Researcher: A lone tryptophan sits on a helix in this site, which belongs to a NIPSNAP domain-containing protein from Pseudonocardiaceae. The target sequence is: MTEPWLLETRVFKLKPGTRAEFDRISREGTIPLMRRIGITVLAFGPSPLDEDEWHLVRAFPGVDERVRLAGSLYEQPEWAEFDGPVGEMMADYSTALVPVPESTVKLLSEPGAFA

The starting binder is an antibody Fv: VH: QVQLVQSGAEVKKPGASVKVSCKASGYTLWNVYYNWVRQAPRQGLEWMGMIRRKDGETRYAQKFKDRVTMTRDTSTSTVYMELSSLRSEDTAVYYCARDLSGDVEHILAYWGQGTLVTVSS VL: DIVMTQTPLSLSVTPGQPASISCRSSESLVDSLGQRFLYWYLHKPGQPPQLLIYLASNRASGVPDRFSGSGSGTDFTLKISRVEAEDVGVYYCMQSRQFPFTFGGGTKVEIK

A model of the two together, with the target as the first chain:
Amino acid sequence: MTEPWLLETRVFKLKPGTRAEFDRISREGTIPLMRRIGITVLAFGPSPLDEDEWHLVRAFPGVDERVRLAGSLYEQPEWAEFDGPVGEMMADYSTALVPVPESTVKLLSEPGAFA
Amino acid sequence: QVQLVQSGAEVKKPGASVKVSCKASGYTLWNVYYNWVRQAPRQGLEWMGMIRRKDGETRYAQKFKDRVTMTRDTSTSTVYMELSSLRSEDTAVYYCARDLSGDVEHILAYWGQGTLVTVSS
Amino acid sequence: DIVMTQTPLSLSVTPGQPASISCRSSESLVDSLGQRFLYWYLHKPGQPPQLLIYLASNRASGVPDRFSGSGSGTDFTLKISRVEAEDVGVYYCMQSRQFPFTFGGGTKVEIK
Repeated sequence: MTEPWLLETRVFKLKPGTRAEFDRISREGTIPLMRRIGITVLAFGPSPLDEDEWHLVRAFPGVDERVRLAGSLYEQPEWAEFDGPVGEMMADYSTALVPVPESTVKLLSEPGAFA
Repeated sequence: QVQLVQSGAEVKKPGASVKVSCKASGYTLWNVYYNWVRQAPRQGLEWMGMIRRKDGETRYAQKFKDRVTMTRDTSTSTVYMELSSLRSEDTAVYYCARDLSGDVEHILAYWGQGTLVTVSS
Repeated sequence: DIVMTQTPLSLSVTPGQPASISCRSSESLVDSLGQRFLYWYLHKPGQPPQLLIYLASNRASGVPDRFSGSGSGTDFTLKISRVEAEDVGVYYCMQSRQFPFTFGGGTKVEIK
């Protein structure tokens, strides 16, 4: 019996006028950092229907590894540069965790899985 | 690296109040919780409550809810715990502890050095 | 409130020998995803509590591999494969499955 992966969908509601900068910091900074430490980032970016909304889709190989990788991310020296600006741009966010088989994560990792 | 530095020891009389501060350095996470845990002489650890950085939402253990107030100042990265109507049994070392992340696990990962509060007449 | 019961209350251990500490909760500490909301802390004399094990079996950063945690449901165990002098202190289990967070009564570990 294999442990399910966790598909994490995070939706950020950003303060007015901050989405472009949030997107830049993410693309240039936080997303590359997540990938460097081994976090699977499946999708991210601005929402087409809400000018203040931005999304992040990640996957983790179980509950324990999700906690470990999240902790490792925040302890990276580079995170200190992002923590302040990112936190000031957020008005709120919500997170959903969906347990999925590893095969779903592999399918979603293929080129073109997201538009 | 996250570090938590607490205010110094206090000596108080019964009926007084005490306010202990806890200053965080390192990354702060927008939505993280800070916890207060105490240990009376020859006793175990006792969780008192927590406060969320982003909005100041608090949750107190029922035992303390009428006497404890937790606040935070995000501009100085400092959290406070105030305990009123002090009794001799409130003599304890008070610790602040920060959750690892803002998630539901509430892993008390980073601890301050502790603050001794002595309540005596 | 979830009651956390630790056994034994104290251990006196010859250096290099194993030690085992049990923690039992009055309710399950496991959620529907299998996440186990159980932690182990070491409180050394003159120091703040130190996180050793999170989520029942994961060693915190910097914790030697002689420490291991196991268990699920209501029964959890901390093992020290070879006790060393720096391991002296009081060990606590804690749960965060529901409020208020509660600690076990502690297990004092001493060197013979």

How do they meet?

Modeller: All structures and binding effects here are computed, not measured. H: and L: mark the binder's heavy and light chains, each numbered sequentially, and target residues have no prefix.

That tryptophan, W79, lies against H:Y27 in CDR-H1, a loop that also reaches Y74, D83 and the stretch from M90 to Y93. Acidic side chains in CDR-H3 pair with R66, while the light chain covers V63, D64 and V67. Each variant is compared with its parent, the best design so far.

Researcher: What does H:D103M do to affinity?

Modeller: It sharply reduces predicted affinity, so the parent stays. H:D103 in CDR-H3 forms a salt bridge with R66, which neutral methionine cannot make. Losing that charge is a plausible cause, but the variant cannot be placed reliably on the target, so its contacts are unknown.

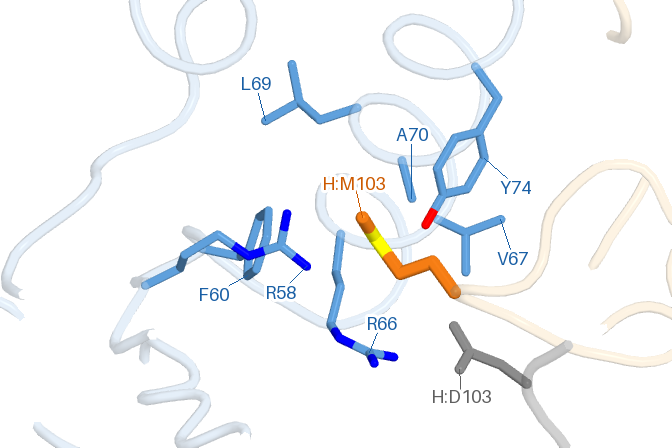
H:D103M is overlaid on the parent's pose, with the old side chain gray, the new one orange and target residues, including R66, V67 and Y74, blue. Throughout, dashed lines are the polar contacts of just the one model drawn; only those that persist from model to model count as bonds in the text.

Researcher: Does H:L100W bind better or worse than the parent?

Modeller: Better, by prediction, and it becomes the parent. The CDR-H3 leucine only grazes V67 and G71. Tryptophan lies along the helical surface of V67, R68, G71 and E75, and hydrogen-bonds to E75. Its broad ring probably covers space left open by the glycine, while supplying a donor that leucine lacks.

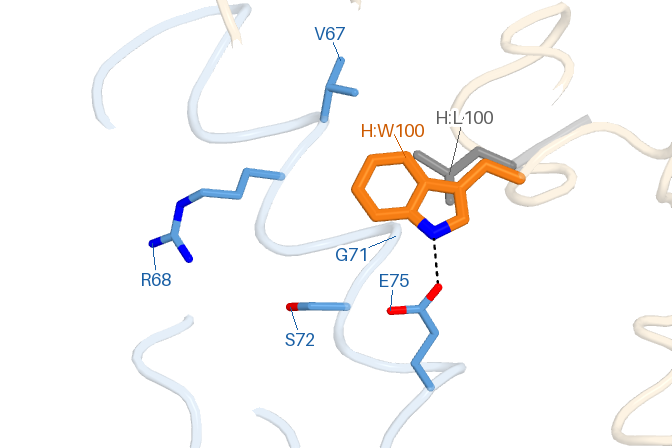
H:L100W is shown with target residues V67, R68, G71, S72 and E75.

Researcher: Would you estimate that H:V104W strengthens, weakens or preserves binding?

Modeller: It preserves it, by this estimate, and is not kept. This CDR-H3 position trades valine's contact with V67 for tryptophan's with R66, T95 and L97. Meanwhile H:W100 stops resting against R68 and E75, so the gains and losses may cancel.

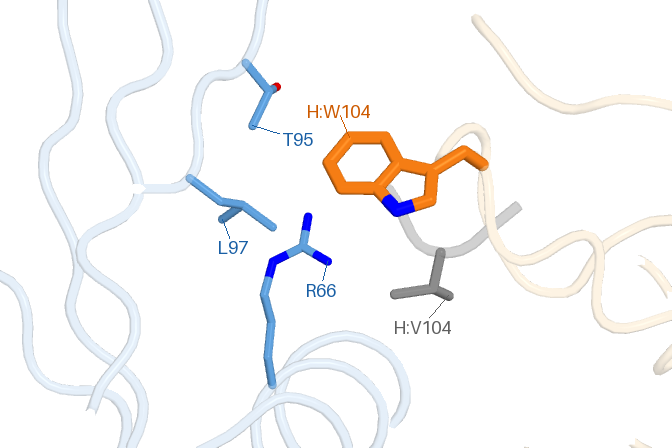
H:V104W is shown with target residues R66, T95 and L97, with the parent overlaid on the new pose.

Researcher: How does H:D55S affect affinity?

Modeller: It reduces modelled affinity and is dropped. Neither residue at this CDR-H2 position makes a lasting target contact. However, neighbouring H:K54 loses its salt bridge with D92, and H:W30 comes away from A91 and D92. A new hydrogen bond from H:K54 to the G87 backbone and contact between H:L29 and W79 apparently do not compensate. The aspartate may help position its neighbours.

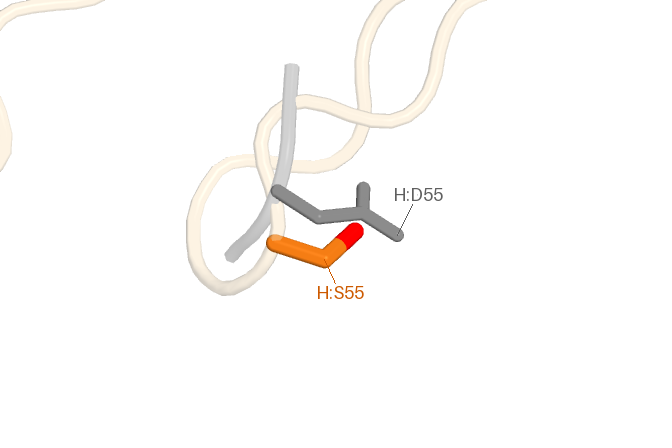
H:D55S is shown with no target residue near enough to draw.

Researcher: Is H:W30H a better or worse binder to order?

Modeller: Worse; predicted binding drops, and tryptophan stays. In CDR-H1 it spans G87 and M90 through Y93. Histidine keeps M90, D92 and Y93 and hydrogen-bonds to the A91 backbone, but misses G87. Although the H:D103 backbone gains a hydrogen bond to R66, bonds from H:T28 and H:L29 to D83 are lost. The smaller, more polar ring may seat the loop less well.

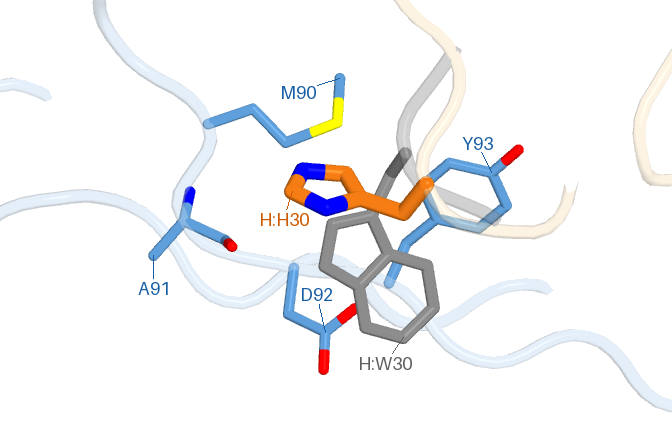
H:W30H is shown with target residues M90 through Y93, with the parent overlaid on the new pose.

Researcher: What is your best estimate for H:W30N?

Modeller: It greatly weakens computed binding and is discarded. Asparagine merely brushes A91 and D92, giving up most of the surface tryptophan covers. H:Y27 also loses contact with E75, and the H:L29 backbone its hydrogen bond to D83. A short polar side chain seems unable to support this loop against the target.

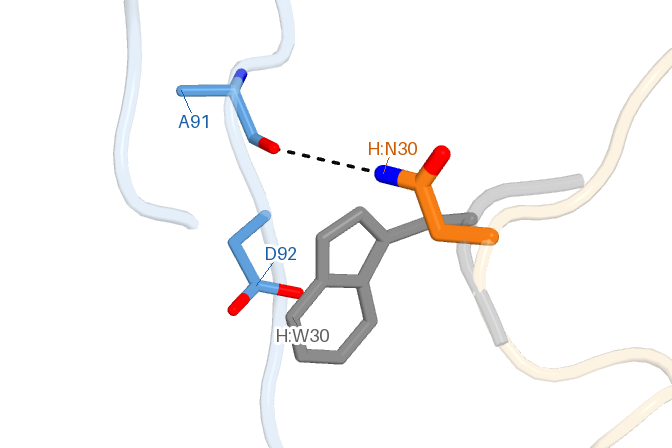
H:W30N is shown with target residues A91 and D92, with the parent overlaid on the new pose.

Researcher: What does L:L33I do to affinity?

Modeller: It leaves predicted affinity about the same, so leucine remains. In CDR-L1, leucine skims L6, V63, L97 and P99, whereas isoleucine settles against V63 alone. These similarly sized hydrophobic residues appear interchangeable here.

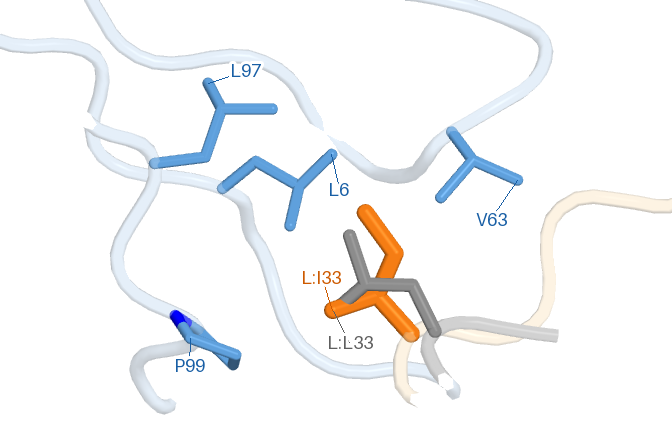
L:L33I is shown with target residues L6, V63, L97 and P99.

Researcher: Does H:Y110F bind better or worse than the parent?

Modeller: Neither; it is predicted to be about the same and is not adopted. Removing the hydroxyl from this CDR-H3 tyrosine reduces a hydrogen bond with E75 to a glancing contact. The H:L29 backbone bond to D83 also goes. The contacts do not explain why these losses cost so little.

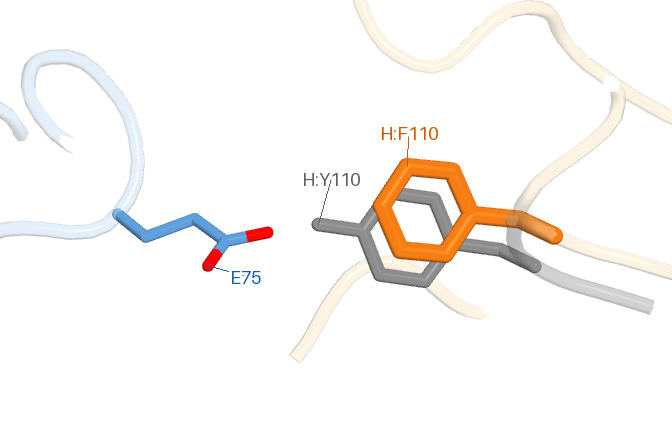
H:Y110F is shown with target residue E75.

Researcher: Does H:V104I strengthen, weaken or preserve binding?

Modeller: It preserves modelled binding, and the parent stands. Valine rests on V67, while the slightly larger isoleucine has no persistent target contact. That suggests this particular contact with V67 contributes little.

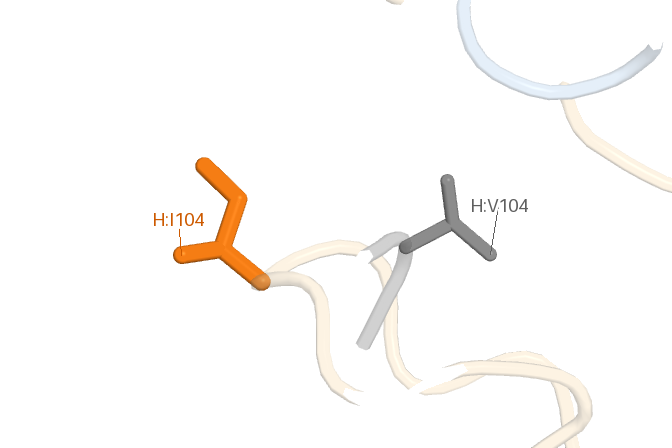
H:V104I is shown with the parent overlaid on the new pose and no target residue near enough to draw.

Researcher: What happens to affinity with H:V104E?

Modeller: Predicted affinity rises, and the mutation is carried forward. Glutamate gives up valine's contact with V67 without finding a stable partner, while H:Y27 gains contact with D83. That does not clearly explain the result. A negative charge may suit the surroundings of R66, something valine, isoleucine and tryptophan cannot offer.

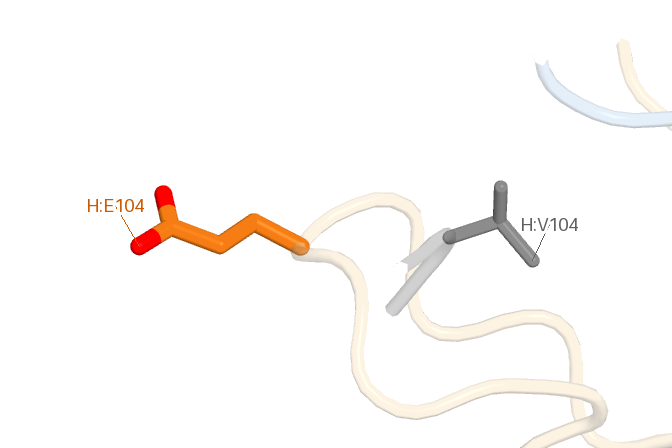
H:V104E is shown with the parent overlaid on the new pose and no target residue near enough to draw.

Researcher: Would H:E105P be a better or worse binder to order?

Modeller: Neither, by prediction, so glutamate stays. Proline at this CDR-H3 position keeps the contact with V67 but loses the salt bridge to R66. Elsewhere, H:D103 gains a hydrogen bond to Y93 and L:L55 meets D64, which may offset the loss.

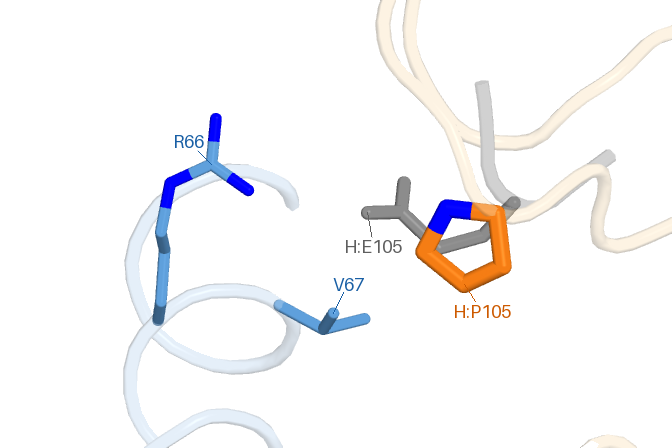
H:E105P is shown with target residues R66 and V67.

Researcher: What is your estimate for binding with H:Y27W?

Modeller: It is preserved, by this estimate, and the parent is unchanged. The CDR-H1 tyrosine lies against Y74, E75, W79 and D83. Tryptophan keeps all but E75 and adds a hydrogen bond to the Y74 backbone. Either ring seems to suit this partly aromatic patch.

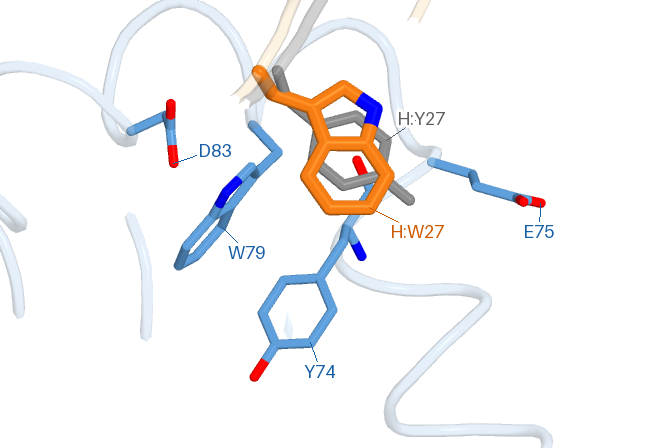
H:Y27W is shown with target residues Y74, E75, W79 and D83.

Researcher: What does H:W30F do to affinity?

Modeller: It leaves computed affinity much as it is and is not kept. Phenylalanine loses G87 but still covers M90 through Y93, and H:D103 gains a salt bridge with R66. Set beside histidine and asparagine, this suggests that a large hydrophobic ring matters more than hydrogen bonding at this position.

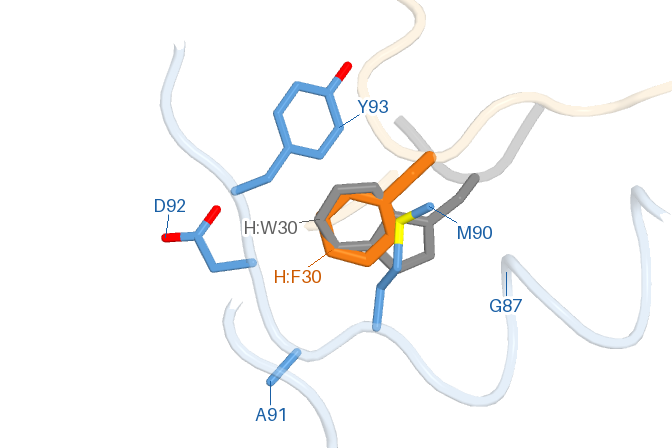
H:W30F is shown with target residues G87, M90, A91, D92 and Y93.

Researcher: Does H:W100L bind better or worse than the parent?

Modeller: Worse; predicted binding drops, so tryptophan is retained. Restoring leucine replaces the contacts with V67, R68, G71 and E75, including the hydrogen bond, with a faint touch on V67. The ring's reach along the helix appears to matter with H:E104 present too.

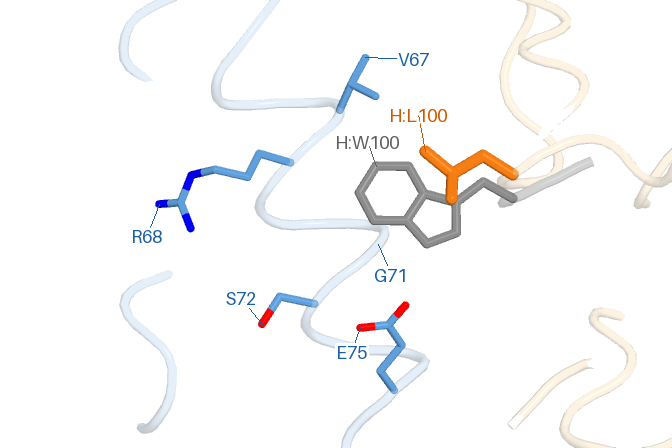
H:W100L is shown with target residues V67, R68, G71, S72 and E75.

Researcher: Does H:A109K strengthen, weaken or preserve binding?

Modeller: It strengthens it, by this estimate, and becomes the parent. Alanine at this CDR-H3 position has no sustained target contact. The long, positively charged lysine reaches E75 and forms a salt bridge, the likely source of the gain.

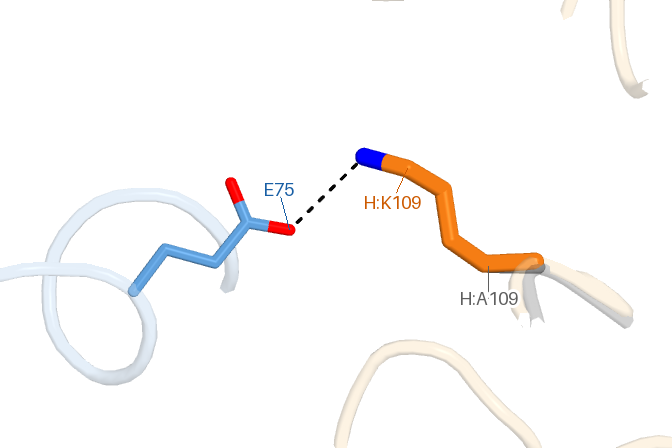
H:A109K is shown with target residue E75.

Researcher: How does H:G102E affect affinity?

Modeller: It leaves predicted affinity about level, so glycine stays. This CDR-H3 glycine has no regular target partner, whereas glutamate forms a salt bridge with R10 and both touches and hydrogen-bonds to Y74. H:D103 also pairs with R66, and L:L55 meets D64. Why this brings no gain is unclear, though stripping water from the new charge may offset it.

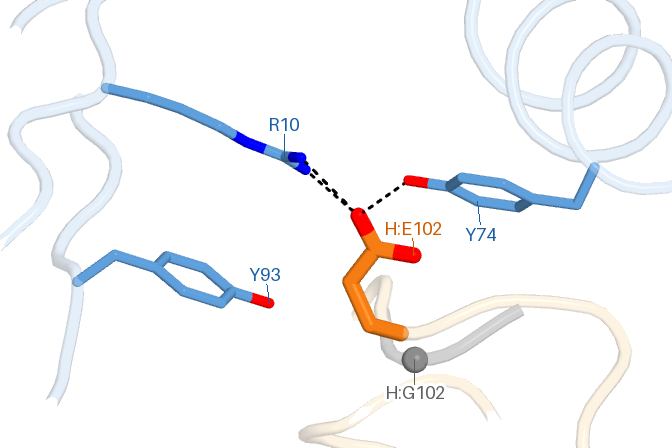
H:G102E is shown with target residues R10, Y74 and Y93.

Researcher: Which design is best overall?

Modeller: The one carrying H:L100W, H:V104E and H:A109K, which is predicted to bind far better than the start. Its sequence is: VH: QVQLVQSGAEVKKPGASVKVSCKASGYTLWNVYYNWVRQAPRQGLEWMGMIRRKDGETRYAQKFKDRVTMTRDTSTSTVYMELSSLRSEDTAVYYCARDWSGDEEHILKYWGQGTLVTVSS VL: DIVMTQTPLSLSVTPGQPASISCRSSESLVDSLGQRFLYWYLHKPGQPPQLLIYLASNRASGVPDRFSGSGSGTDFTLKISRVEAEDVGVYYCMQSRQFPFTFGGGTKVEIK

Its interface is modelled with confidence. Here H:E104 and H:E105 both pair with R66, while H:D103 pairs with R10. The H:E104 bridge is not evident when that mutation first appears, so the exact pairings deserve caution.

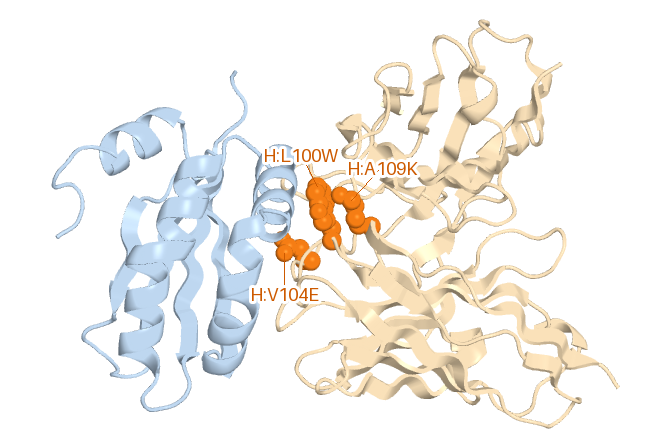
The whole final complex is shown with the target pale blue, the binder pale orange and side chains that differ from the start as orange spheres.

Researcher: What does this target want from a binder?

Modeller: The predictions favor broad rings on three patches: tryptophan at H:100 along the helix from V67 to E75, tryptophan or phenylalanine at H:30 over M90 through Y93, and tyrosine or tryptophan at H:27 beside W79. They also favor complementary charges, with acids at H:103 and H:104 near R10 and R66, and lysine at H:109 facing E75. The best design retains the CDR-H1 hydrogen bonds to D83, the H:K54 bridge to D92 and the light chain's contacts around D64.

They argue against smaller polar residues at H:30, leucine at H:100, methionine at H:103 and serine at H:55, even though H:55 has no lasting target contact itself. Extra contacts alone, as with H:V104W or H:G102E, need not improve predicted binding.